The target was a bacterial protein containing a chemotaxis phosphatase CheX-like domain. The site addressed by the 94-residue minibinder was mostly helical, with some strand and loop residues.

Target sequence: MSNYDRYSKYLVRSVNHIFKQFLDDATIEEVYETQAREKDPLVVVEIHGTLKGEIIINLPKRTLDRITMKFINSNDAKTIRKYHGDVAGELANMITGTFANQMQYLEHTIRLTAPEFNDDPISVKALYENINLSFSSKYGGFDVDFYFREMQ

Starting binder: DDEIEEIIQELVDTLTLLANLYNNPFSFSLYQKVMEVMKTGKPLRFDFKPEVKEFKKALLKKLLKRLKEISSSDFFRIKVEQEDGEVRVTIKKA

All structures and binding effects described here were calculated, and only experiments could confirm them.

At the start, the binder's first helix lay along target residues Asn93, Met94, Gly97, Asn101 and Tyr105. Its third helix met Phe22, Tyr83 and their neighbors, and formed salt bridges to Asp24 and Glu90.

The first variant carried N20F, replacing a first-helix asparagine that rested against target Asn93. Predicted binding was greatly improved. Phe20 kept that contact and reached Gly97, while binder Phe26 gained contacts with Gly97, Ala100 and Asn101. Glycine has no side chain, so it probably left room on the target helix for a broad ring to settle. This variant became the current lead.

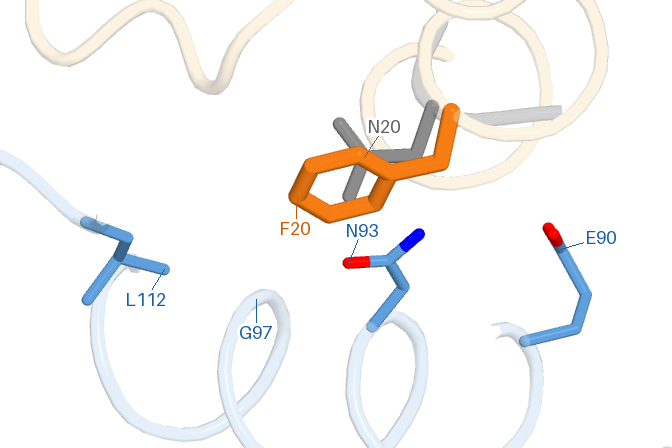
N20F near target Glu90, Asn93, Gly97 and Leu112, with the old side chain in gray, the new one in orange and target residues in blue. Dashes in these pictures mark polar contacts in a single prediction; some don't hold up in repeat predictions, and the text doesn't count them.

L17M and K62M were tried together. Binder Leu17 lay against target Phe22 and Met94, while Lys62, in the third helix, touched Phe22 and paired with Asp24. The variant ranked far worse. Met17 kept both contacts and added Ile18, but uncharged Met62 could not form the salt bridge. The missing charge pair or methionine's greater flexibility may have been responsible, and both edits were dropped.

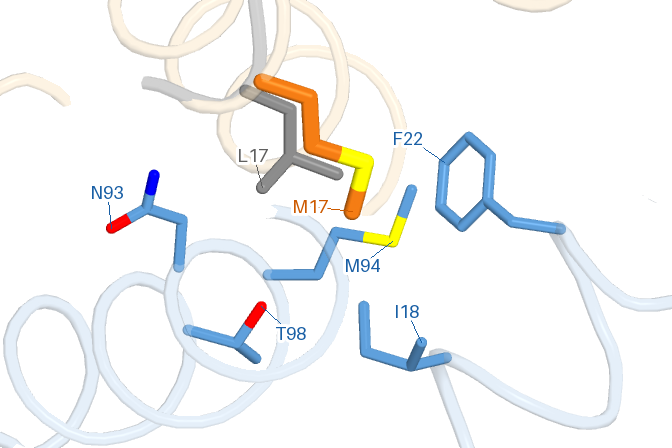
L17M beside target Ile18, Phe22, Met94 and Thr98.

Y31H and F55H exchanged two aromatic residues for histidine. Tyr31, in the binder's second helix, touched target Gln104, and Phe55, in the third, touched Tyr83, Asp86 and Val87. The calculation strongly disfavored the pair. It gave no reliable placement of the binder, so new contacts could not be read. Smaller, more polar rings may have covered these surfaces poorly, but neither edit could be singled out.

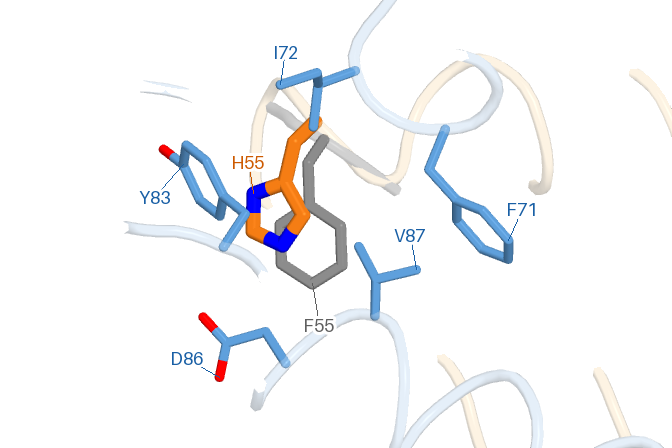
F55H laid onto the earlier design's pose, near target Phe71, Ile72, Tyr83, Asp86 and Val87.

Another variant combined Y31L, at the tyrosine touching target Gln104, with A58N, at a third-helix alanine with no consistent target contact. Together they were predicted to stabilize the complex. Leu31 met both Gln104 and Tyr105, whereas Asn58 only grazed Phe71 and Asn73. Leucine may have fitted more snugly beside the target's tyrosine ring, although its effect was not isolated. Both edits entered the current lead.

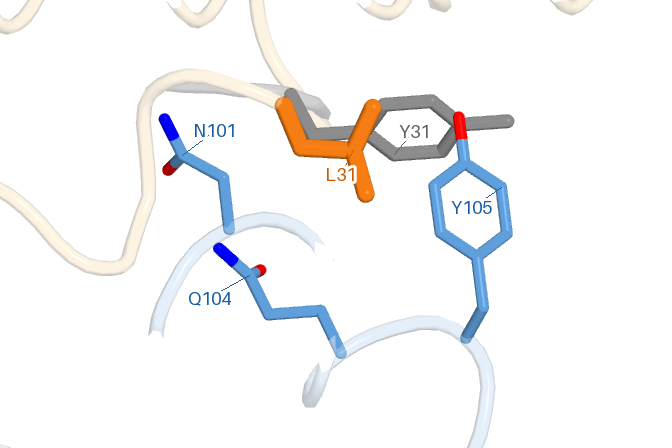
Y31L beside target Asn101, Gln104 and Tyr105.

T16S and F20L shortened two first-helix side chains that touched target Gly97. Thr16 also formed a hydrogen bond to Asn101, and Phe20 also touched Asn93. Predicted binding was sharply reduced. Ser16 kept the hydrogen bond and Leu20 still met Asn93, but neither reached Gly97. Uncovering the glycine was a plausible cause, consistent with the earlier result for N20F.

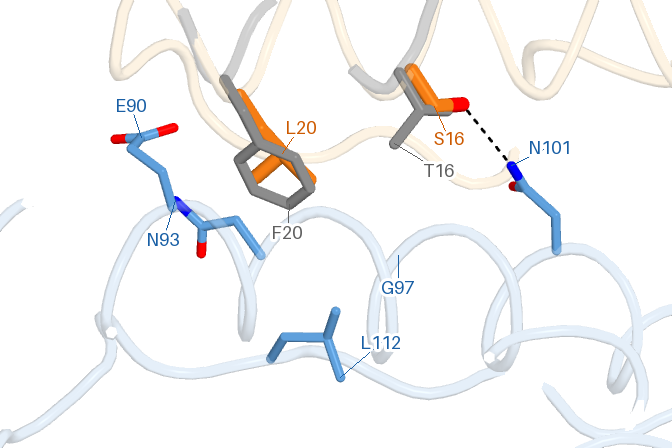
F20L and T16S near target Asn93, Gly97 and Asn101.

Q9N was paired with L31I. Gln9, in the binder's first helix, brushed target Asn101, Gln102 and Tyr105, while Leu31 rested on Gln104 and Tyr105. The combination was predicted to be very harmful. Yet Asn9 touched and hydrogen-bonded to Tyr105, and Ile31 kept both partners. Apart from binder Asp13 losing touch with Thr98, the contacts offered little explanation. Both new residues generally suit helices less well than the originals, which may have mattered.

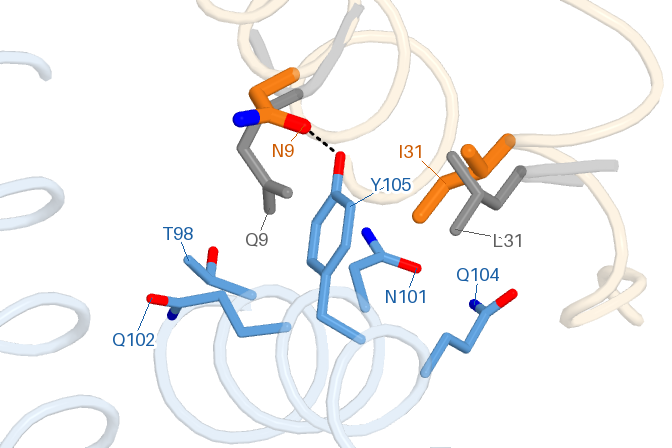
L31I and Q9N near target Asn101, Gln102, Gln104 and Tyr105.

L21N altered a first-helix leucine that made only glancing contact with target Glu90. This variant ranked far below the current lead, and no dependable bound arrangement emerged. So slight a contact could not account for the result. Leu21 may instead have supported the binder's own fold, a role poorly suited to polar asparagine.

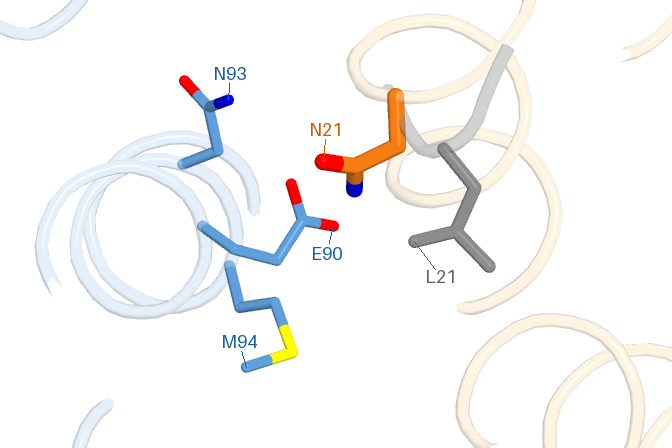
L21N near target Glu90, Asn93 and Met94.

L59V trimmed a third-helix leucine lying against target Phe22 and Met94. The edit was predicted to be harmless, with no clear gain. Val59 gave up those contacts and touched Phe71, suggesting that this greasy region could accommodate more than one nonpolar shape. The current lead kept leucine.

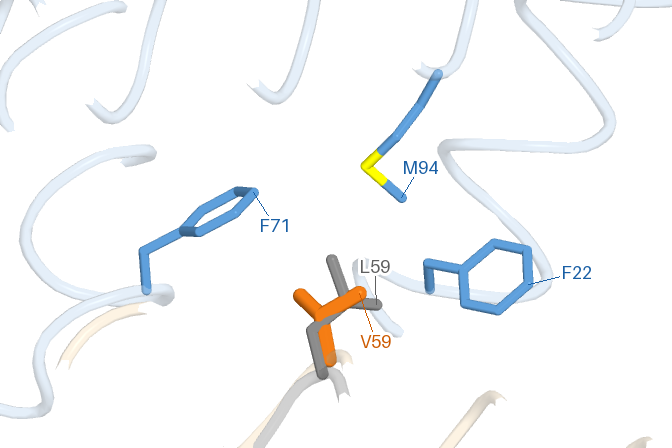
L59V among target Phe22, Phe71 and Met94.

L17K and F20I changed the binder leucine on target Phe22 and Met94 and the phenylalanine on Asn93 and Gly97. They were predicted to destabilize the complex severely. The binder could not be placed with confidence. A charge in a nonpolar patch and the loss of the ring over Gly97 were both plausible liabilities, though their effects could not be separated.

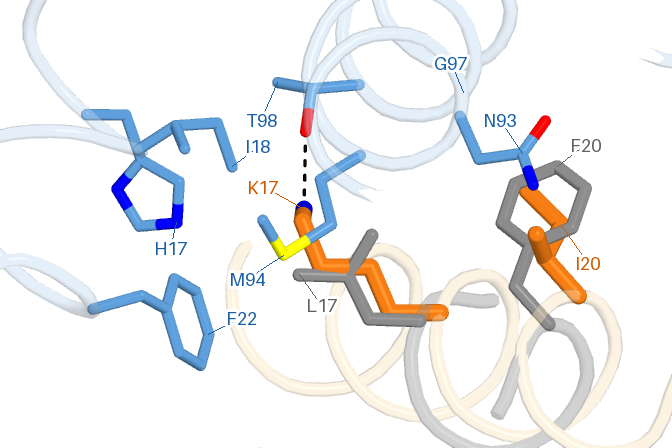
L17K and F20I near target Ile18, Phe22, Asn93, Met94 and Gly97.

F28Q lay in the loop after the binder's first helix, where Phe28 touched target Thr109 and made a backbone hydrogen bond with Gln104. The calculation favored this edit. Gln28 rested against Gln104 and Thr109 and formed hydrogen bonds to the backbone of His108 and Ile110. Its amide probably satisfied exposed backbone groups in a way that a phenyl ring could not. The edit was carried into the current lead.

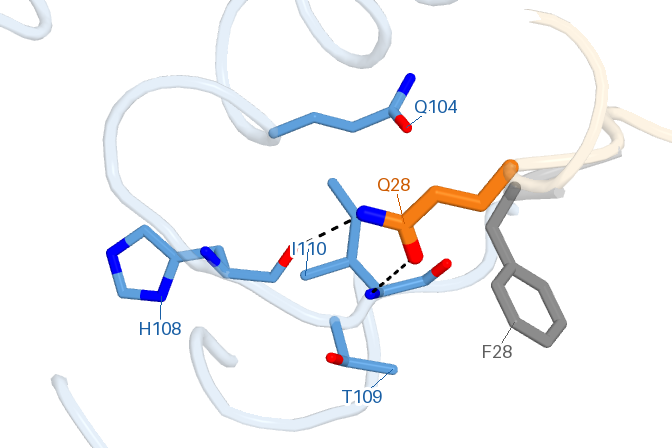
F28Q beside target Gln104, His108, Thr109 and Ile110.

L17S was a single edit to the binder leucine that spanned target Phe22 and Met94. Predicted binding was reduced. Ser17 reached only Met94, and binder Phe55 and Lys56 no longer lay against Glu90. A small polar side chain likely left the hydrophobic patch underfilled.

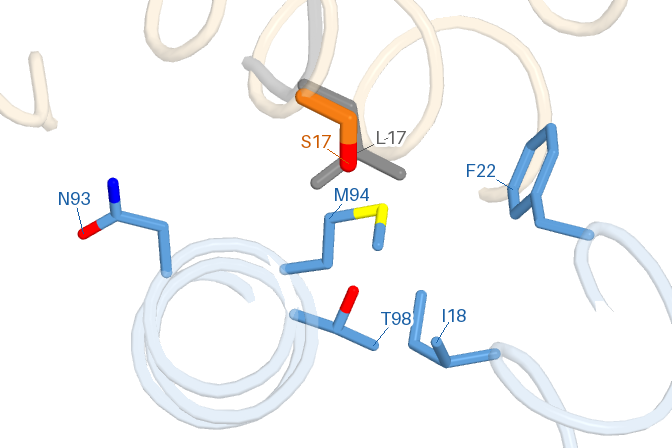
L17S near target Ile18, Phe22 and Met94.

L17N changed the same leucine and came with F55Y. In the current lead, Phe55 touched target Ile72, Tyr83, Asp86, Val87 and Glu90. This pair ranked worse. Like serine, Asn17 kept Met94 but lost Phe22, while Tyr55 lost Val87 and Glu90. From this variant alone, either edit could have been the cause.

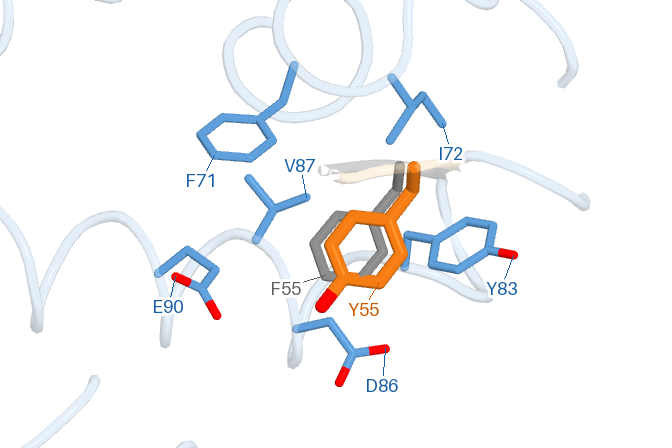
F55Y, from the variant also carrying L17N, near target Ile72, Tyr83, Asp86, Val87 and Glu90.

F55Y was then made by itself, adding a hydroxyl to the ring that touched those same target residues. Predicted binding was essentially unchanged, and the current lead kept phenylalanine. Tyr55 again held Ile72, Tyr83 and Asp86 while losing Val87 and Glu90. Either large ring apparently served here, which pointed to L17N as the likely source of the preceding loss.

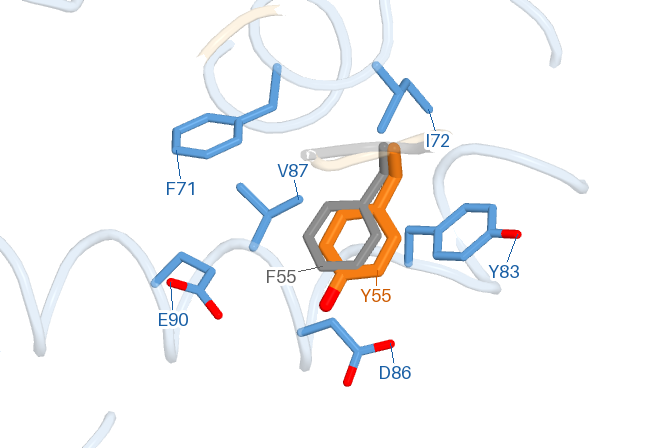
F55Y alone, near target Ile72, Tyr83, Asp86, Val87 and Glu90.

N58Y and K62F put two rings on the binder's third helix. Asn58 had skimmed target Phe71 and Asn73, while Lys62 touched Phe22 and paired with Asp24. The variant was disfavored by the calculation. Tyr58 met Lys70 and Phe71 and hydrogen-bonded to the backbone of Phe22, and Phe62 lay against Gln21 and Phe22. These additions may not have repaid the lost salt bridge, although neither edit was tested alone.

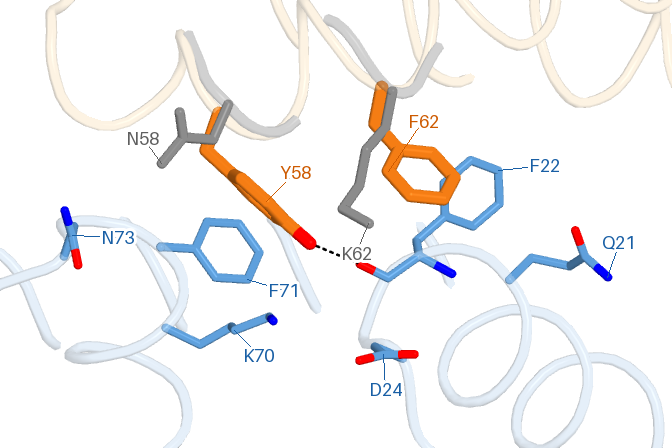
N58Y and K62F near target Gln21, Phe22, Asp24, Lys70 and Phe71.

D13N removed the charge from a first-helix aspartate that touched target Thr98 and hydrogen-bonded to Asn101. The variant ranked about level with the current lead and was not adopted. Asn13 kept both interactions and added a hydrogen bond to Thr98, while nearby contacts were both gained and lost. Hydrogen bonding seemed to matter more here than charge.

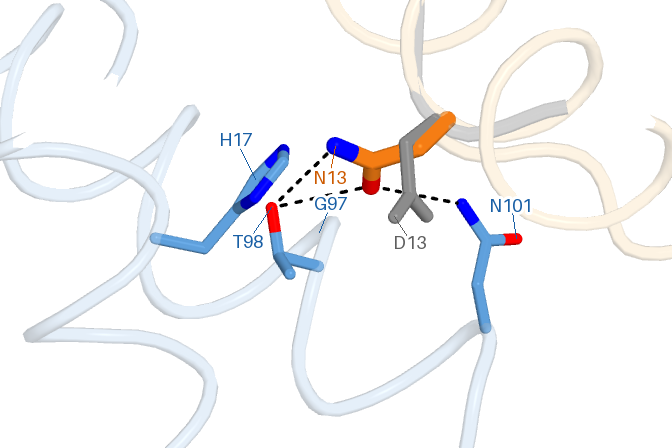
D13N near target His17, Gly97, Thr98 and Asn101.

The best design overall carried N20F, F28Q, Y31L and A58N. It ranked far better than the starting binder, and its interface was predicted with confidence.

Final binder: DDEIEEIIQELVDTLTLLAFLYNNPFSQSLLQKVMEVMKTGKPLRFDFKPEVKEFKKNLLKKLLKRLKEISSSDFFRIKVEQEDGEVRVTIKKA

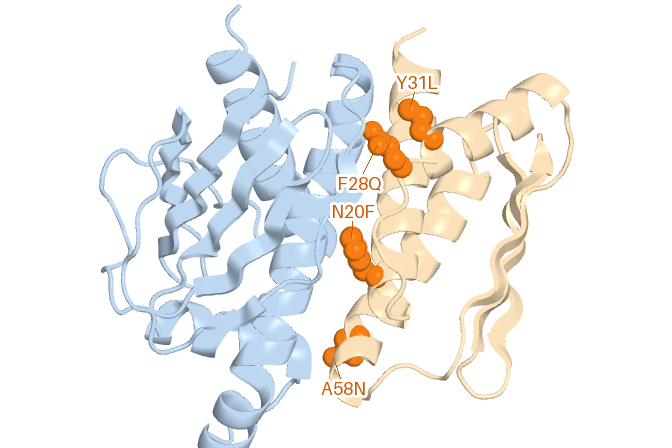
The final complex, with the target in pale blue, the binder in pale orange and side chains that differ from the start as orange spheres.

For this target, the predictions favored an aromatic ring at binder position 20 over target Asn93 and Gly97, flanked by Thr16 and Phe26, and a leucine at 17 spanning Phe22 and Met94. They also favored glutamine at 28, bonded to the target backbone at His108 and Ile110. Leucine at 31, against Gln104 and Tyr105, was favored in combination with Asn58. There was latitude for phenylalanine or tyrosine at 55, leucine or valine at 59, and aspartate or asparagine at 13.

The predictions argued against small polar residues at 17 and against asparagine at 21, despite that position's slight contact with the target. On the less certain evidence of paired edits, they also discouraged a charge at 17, smaller side chains over Gly97, histidines at 31 and 55, Q9N with L31I, and giving up the salt bridge between binder Lys62 and target Asp24.